The starting design was a helical minibinder of 93 residues, set against a DUF4258 domain-containing protein from Gemmataceae.

Target: MAQFLWIDWNQAKLAMHHLSTDEVEFAWEHRRDVAEWDEPEPGVESYGRVPNGRWVKIIWRHNGLGDEDLVFVITAYHVPVPPGRINH

Starting design: MSIEEKIKIAKKALEEAVEEYVKRAGENPELEKKKEELLKEIDEKGDKIKLQDLIIIKNLGHAAITLARREMIEEAKEAIVALFDYVEEVLNR

Co-folded model of the target and the binder:
Amino acid sequence: MAQFLWIDWNQAKLAMHHLSTDEVEFAWEHRRDVAEWDEPEPGVESYGRVPNGRWVKIIWRHNGLGDEDLVFVITAYHVPVPPGRINH
Amino acid sequence: MSIEEKIKIAKKALEEAVEEYVKRAGENPELEKKKEELLKEIDEKGDKIKLQDLIIIKNLGHAAITLARREMIEEAKEAIVALFDYVEEVLNR
């Protein structure tokens, strides 16, 4: 459904954190958004599970030029347990 | 999009990323010098910048800002270096 902008930079970032783009896309599609900001441009902090059940934190934004459906992942990494609000 | 508009957006991405980083990490003359060199090259060679390049430039600049604001200072610097490298590659294509 969503289209992602993957470039060498953000793919390498994920690889450093032992995540694949497929894993991050899966977690993103099943995410809960926990923070959003507008300045200087919109961004989102989200949590989701990868297929093996581990939680990941995702910092991402909609692209800022012309197509708000295009998702740019800034970083993502495994976290042990998300904040208590997600459990509700 | 006009050439002038592309130049403005690319320059803003560089300026804002370094400004946000410096606010949190302190002065970095090496980054400031490279930024100024690239700003000049953008003015001289900005007609080489295509929309797809600008999308990447803007997202890298915003990534640097986002990482700096979240106090991920080393990652913010890495994003700035990646932004500088990408812009340089585009302008010397």

All structures and changes in binding described here were computed, not measured.

Binder helix 3 formed most of the interface. Its L54 and I55 leaned on a target loop at L65, its L60, A63 and L67 gathered around target W9, and its K58 and R70 paired with target E41 and E45. Helix 4 added A79 and A82 against target W9. Each round made one or two swaps in the best design so far, called the parent.

The first round combined I56L and A63L. I56 had rested on target I7, and A63 on target W9 and I74. The variant was predicted to bind far less tightly than the parent. No reliable bound arrangement emerged. Leucine may have overfilled the space at position 63, though either swap could have been responsible.

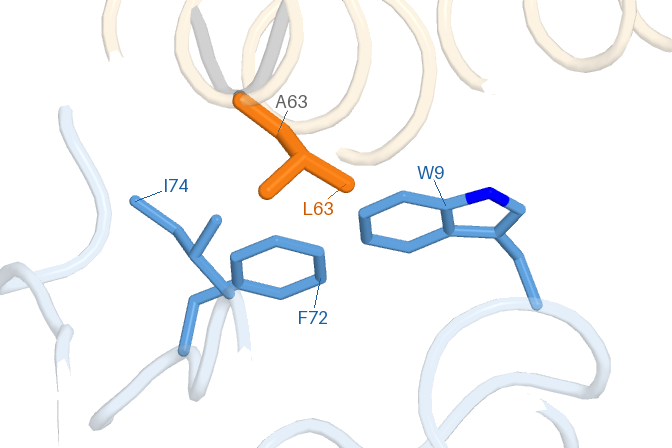
A63L laid onto the parent's pose near target W9, F72 and I74, with the old side chain gray, the new one orange and target residues blue. Only one of the repeated predictions is pictured each time, with dashes for its possible hydrogen bonds; only those that persist from model to model count as bonds in the text.

Next came H62Y and D85N. H62 had hydrogen-bonded to target R61 and the backbone of target E41, while D85 on helix 4 had no lasting contact. Given both swaps, the binder was expected to bind better, and it became the parent. Y62 lay against target P40, E41 and R61 and hydrogen-bonded to E41. N85 stayed clear of the target, so the larger ring was the likelier cause, although it was not tested alone.

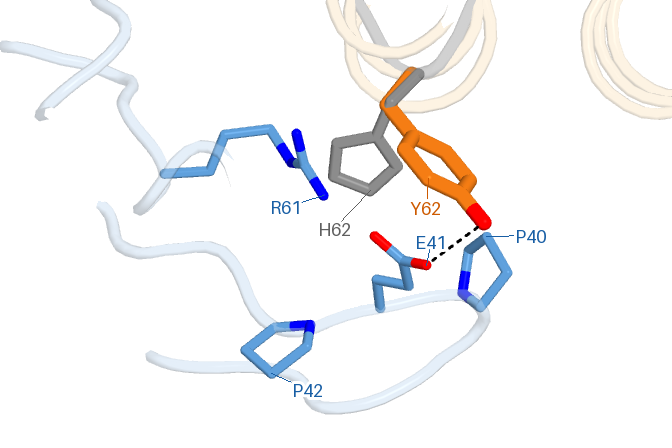
H62Y beside target P40, E41 and R61.

E16R and L54M changed a helix 1 glutamate that grazed target P40 and a leucine resting on target L65. Grafting them onto the parent loosened its predicted grip. R16 found no steady partner, and M54 only brushed target L65. The flexible methionine may have covered that spot less well than leucine.

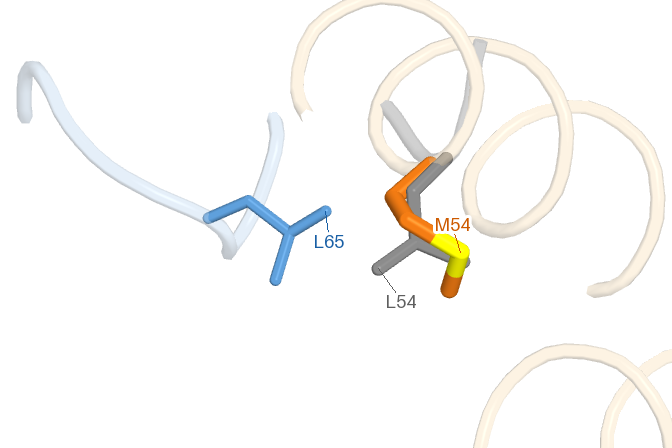
L54M beside target L65.

K11R and K58Y replaced one lysine off the interface and another that formed a salt bridge with target E41, close to positively charged target R61. Judged against the parent, they conferred about the same computed binding and were not kept. Y58 hydrogen-bonded to target E41 and covered target G64 and L65, perhaps making up for the lost charge pair.

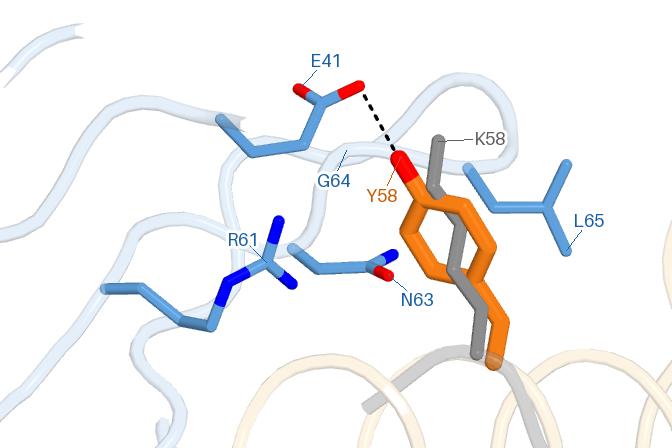
K58Y near target E41, G64 and L65.

I55M and L60F enlarged two hydrophobic residues, the first touching target L65 and the second target I7 and W9. In this variant, the modelled hold was far weaker. M55 shifted to target N63 and L70, while F60 kept the same neighbors. Crowding was possible, but the contacts did not explain so large a loss.

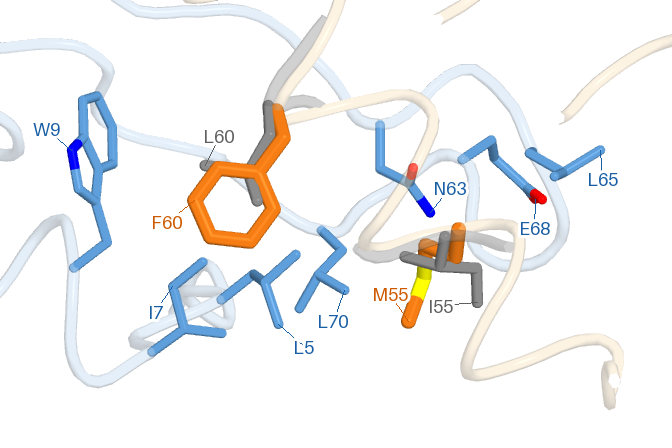
I55M and L60F among target I7, W9, N63, L65 and L70.

L51D and K58F removed a leucine lying on target L65 and the lysine paired with target E41. Following these swaps, the binder was predicted to bind about as tightly as the parent, which was retained. D51 made no lasting contact, and F58 spread over target E41, G64 and L65. Again, a ring's surface seemed able to stand in for the salt bridge.

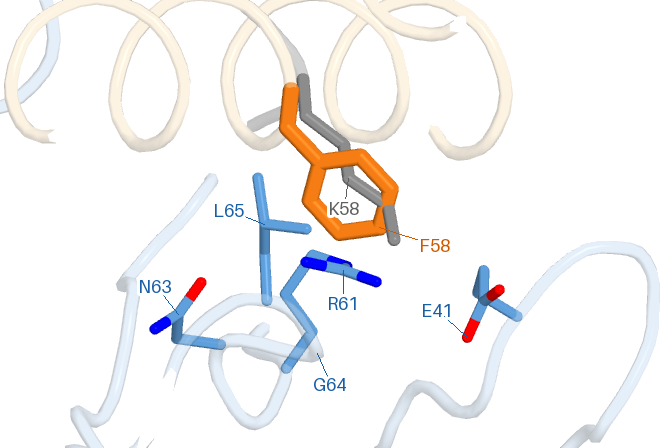
K58F near target E41, G64 and L65.

R69Q and A82R altered an arginine hydrogen-bonded to the backbone of target E39 and an alanine against target W9. The variant was expected to bind less tightly than the parent. Both new residues kept those contacts, but binder K58 lost its salt bridge and binder N59 its hydrogen bond to target R61. Fitting a long arginine beside the tryptophan may have nudged the binder out of position.

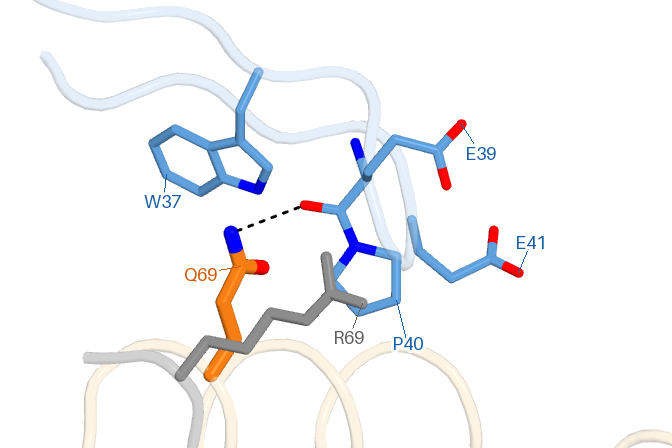
R69Q beside target E39 and P40.

N59Q and R70L came next. N59 had hydrogen-bonded to target R61 and touched target F72, while R70 had paired with target E45 and lain across target I59. With these swaps, the binder was predicted to bind far worse. Q59 kept its partners and L70 still reached target I59, but the salt bridge was gone. That loss was a plausible cause, though not an isolated one.

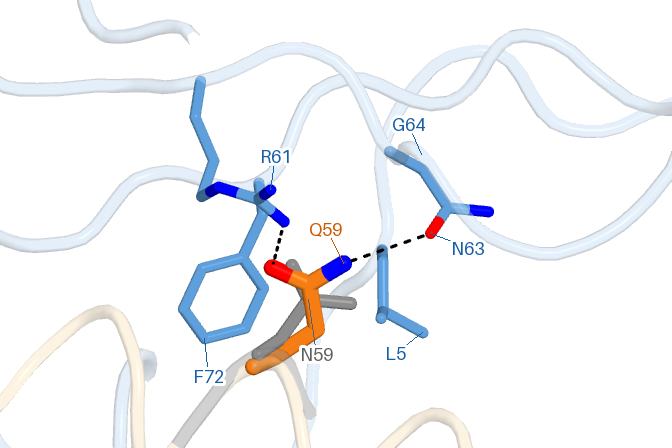
N59Q among target R61, N63 and F72.

Y62F alone removed the hydroxyl from the tyrosine that sat on target P40, E41 and R61 and hydrogen-bonded to E41. Putting it into the parent loosened the modelled grip. F62 touched target E41, P42, R61 and I74, without the hydrogen bond or the proline contact. The hydroxyl probably helped seat the ring on this partly polar surface.

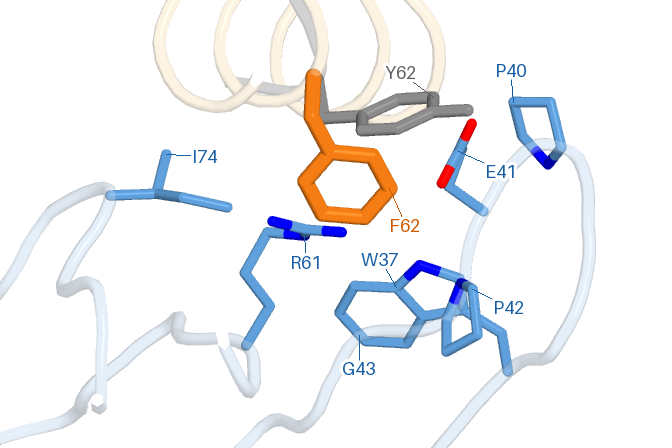
Y62F among target P40, E41, P42, R61 and I74.

I9V and I65V each trimmed one carbon, from a helix 1 residue skimming target L65 and a helix 3 residue on target P40. Compared with the parent, they conferred improved predicted binding, and both were carried forward. V9 had no steady contact, V65 stayed on target P40, and binder K58 settled against target L65. The smaller side chains may have let the helices sit more snugly, but the contacts offered little explanation.

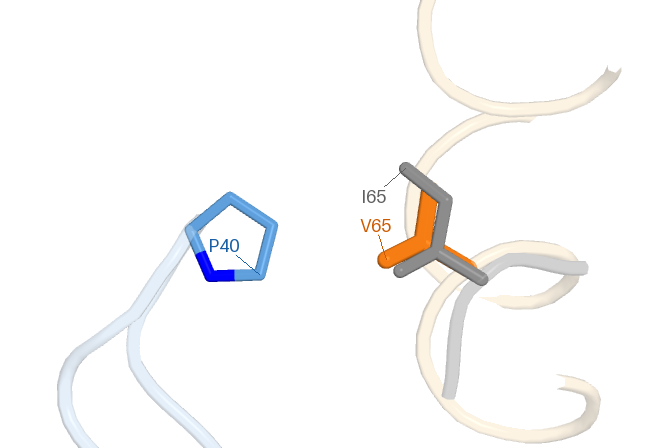
I65V beside target P40.

I55N and I56V changed the isoleucines on target L65 and I7, respectively. The binder's computed hold became weaker. Both contacts persisted and N55 added a hydrogen bond to target N63, yet binder L54 left target L65 and binder L60 left target I7. The new polar contact apparently did not repay the hydrophobic packing lost nearby.

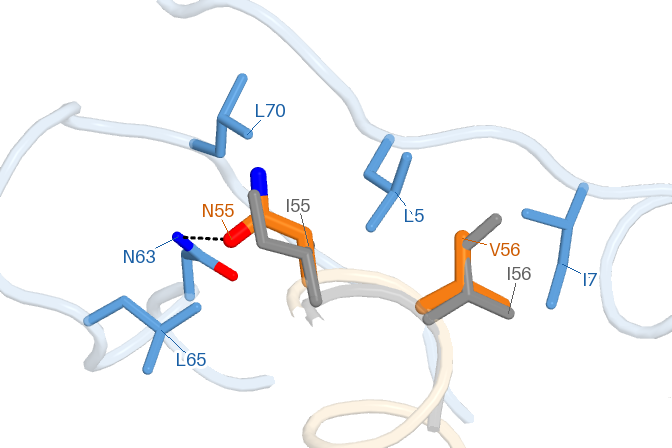
I55N and I56V near target I7, N63 and L65.

A63M and R69H replaced the alanine against target W9 and I74 and an arginine that now rested on target P40. After these swaps, the binder was expected to bind far less tightly. It could not be placed on the target with confidence, which again suggested a shortage of room at position 63.

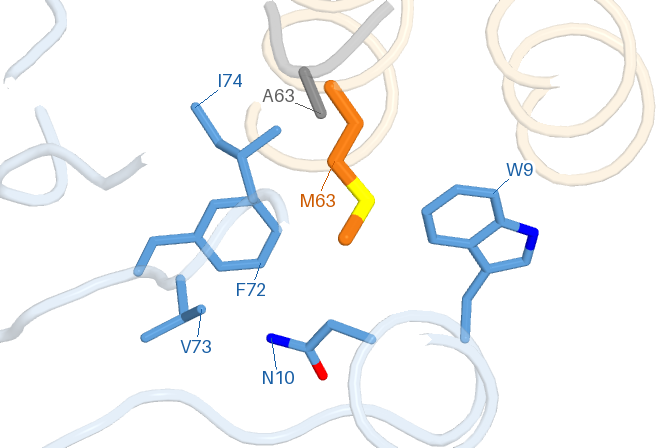
A63M near target W9, F72 and I74.

Y62F and A63K changed the ring on target P40, E41 and R61 and its neighbor on target W9 and I74. This variant was predicted to bind much less tightly than the parent, and it gave no dependable pose. Y62F alone had cost less in an earlier parent, so forcing a long, charged lysine into a hydrophobic spot probably added to the damage.

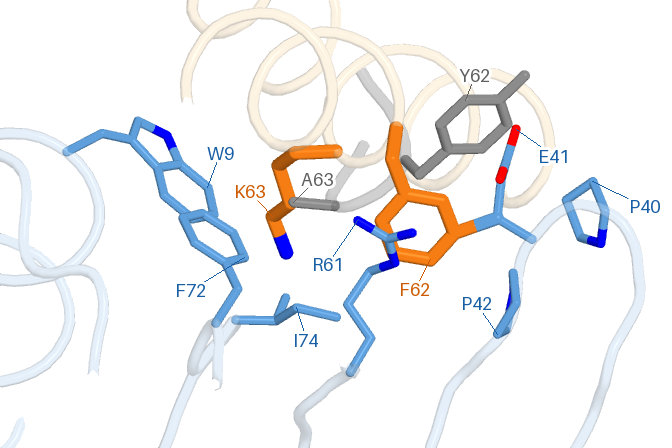
Y62F and A63K near target W9, P40, E41, R61 and I74.

N59D put a negative charge on a residue that hydrogen-bonded to target R61 and N63 and touched target F72. Given this swap, the binder was expected to bind better, and it became the parent. D59 formed a salt bridge with target R61 and kept its other partners, while binder I55 and K58 gained hydrogen bonds with target N63. Aspartate is shaped much like asparagine, so it likely added attraction without disturbing the fit.

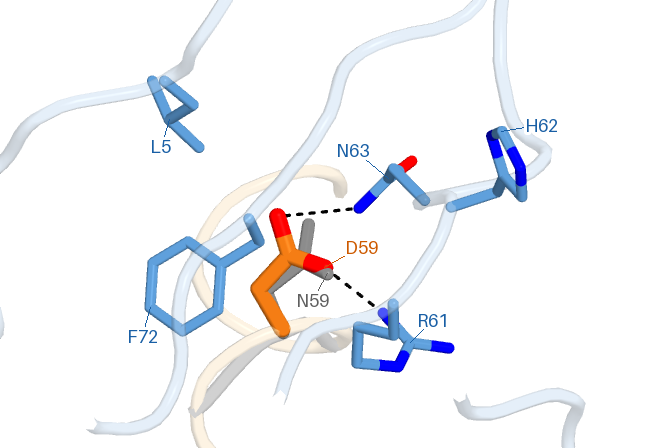
N59D among target R61, N63 and F72.

R70S and A79M shortened the arginine on target E45 and I59 and lengthened an alanine on target W9. Grafting them onto the parent greatly loosened its predicted grip. No trustworthy pose remained to inspect. A lost salt bridge, crowding at the tryptophan, or both could have been the cause.

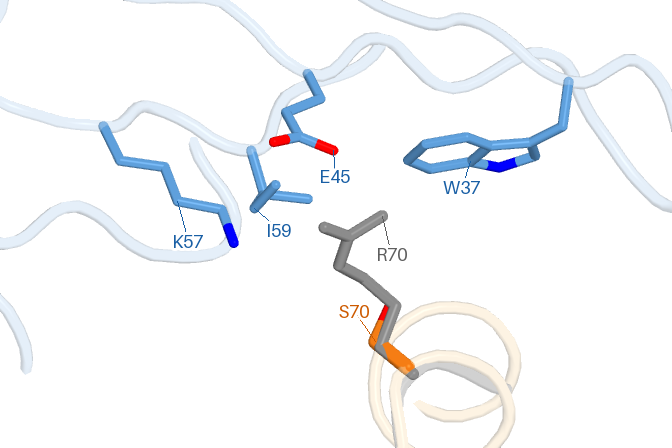
R70S near target E45, K57 and I59.

E16A and R69Q altered the rim, where E16 touched target P40 and R69 brushed target E39 and P40. Relative to the parent, they conferred no clear change in modelled binding and were not kept. A16 lost contact, and Q69 hydrogen-bonded to the backbone of target E39. Either these positions mattered little or the effects cancelled.

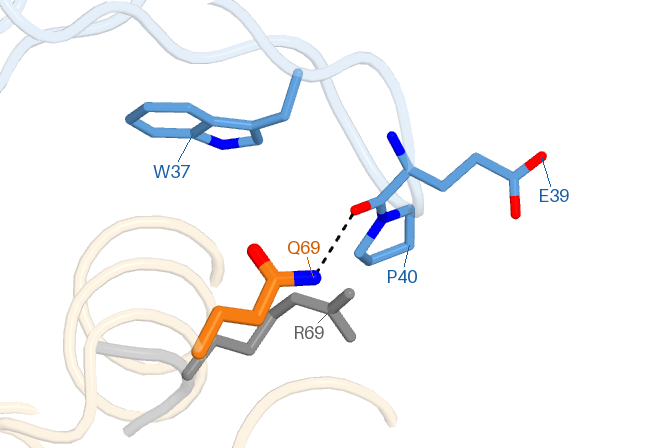
R69Q near target W37, E39 and P40.

K58M replaced a lysine that paired with target E41, hydrogen-bonded to the backbone of target N63 and leaned on target L65. In this variant, the predicted hold was weaker. M58 kept only the leucine contact. Methionine presumably gave up the polar bonds without supplying the broad surface of the rings tried in an earlier parent.

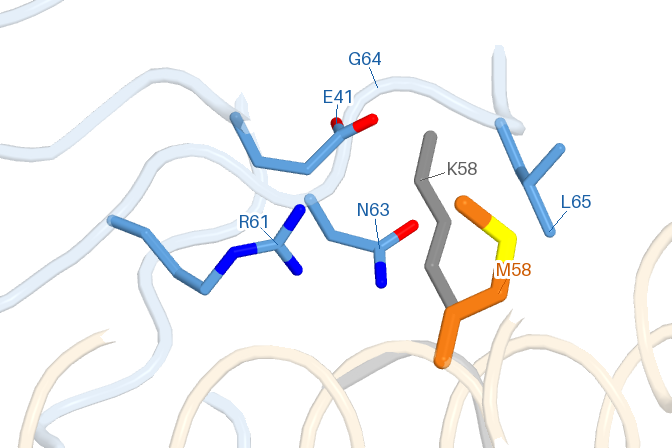
K58M among target E41, N63 and L65.

V65L and M72Y enlarged the valine on target P40 and a loop methionine that grazed target T75. Following these swaps, the binder was expected to bind far less tightly. The new leucine stayed on target P40 and Y72 hydrogen-bonded to target Y77, but binder I55 and K58 lost their hydrogen bonds with target N63, and binder R70 left target I59. Losses at both ends of helix 3 suggested that the added bulk had shifted it.

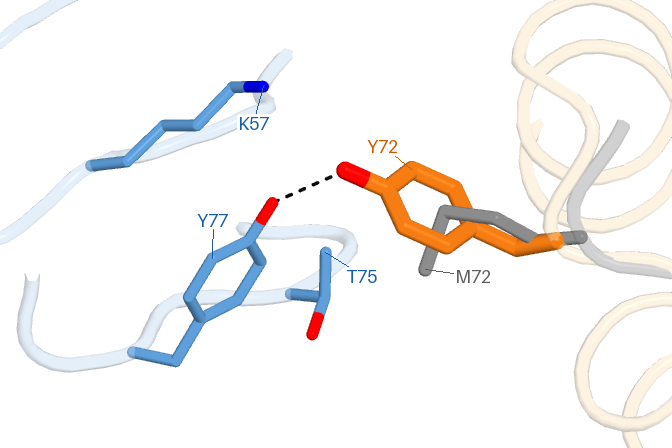
M72Y near target K57, T75 and Y77.

K58E and E78W reversed the charge of the lysine on target E41, N63 and L65 and replaced a helix 4 glutamate that skimmed target W9 and K13. The variant was predicted to bind less tightly than the parent. E58 paired with target R61, W78 scarcely reached target W9, and binder L54, I55 and Y62 each lost some packing. Repulsion from target E41 or binder D59 may have outweighed the new salt bridge.

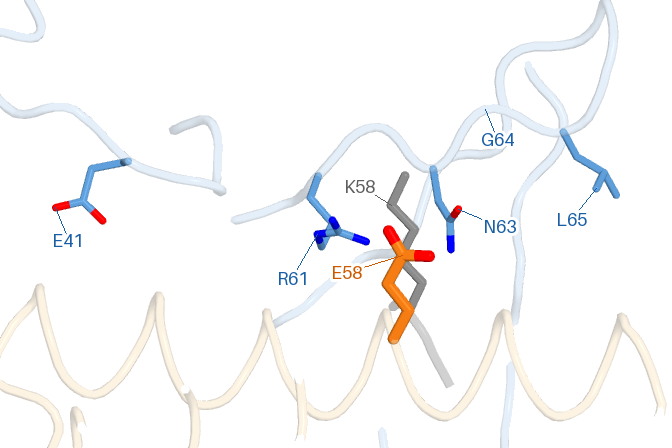
K58E among target E41, R61, N63 and L65.

The best design overall carried I9V, N59D, H62Y, I65V and D85N. It was predicted to bind far better than the start, and its interface was modelled with confidence.

Final design: MSIEEKIKVAKKALEEAVEEYVKRAGENPELEKKKEELLKEIDEKGDKIKLQDLIIIKDLGYAAVTLARREMIEEAKEAIVALFNYVEEVLNR

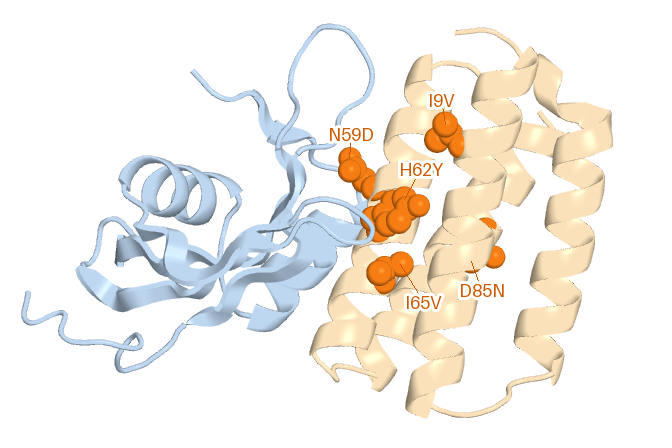
The final complex, with the target pale blue, the binder pale orange and the side chains that differ from the start as orange spheres.

Against this target, the predictions favored a closely seated helix with a hydrophobic center and well-matched charges around it. Binder I56, L60, T66 and L67 covered the patch formed by target I7, W9, W37 and I74, with small alanines at 63, 79 and 82 against target W9. Binder L54 and I55 held the loop at target L65, while tyrosine at 62 and a compact valine at 65 suited the surface around target P40. The favored charges were aspartate at 59 for target R61, arginine at 70 for target E45 and lysine at 58 for target E41, although aromatic rings at 58 were tolerated in paired swaps.

The predictions disfavored variants that enlarged the alanines or added bulk at binder positions 55, 60, 65 and 72, as well as those that removed R70, though all of that evidence came from paired swaps. They also argued against dropping the hydroxyl of Y62 or placing methionine or glutamate at 58. A new hydrogen bond or salt bridge looked most useful when the packing around it stayed intact.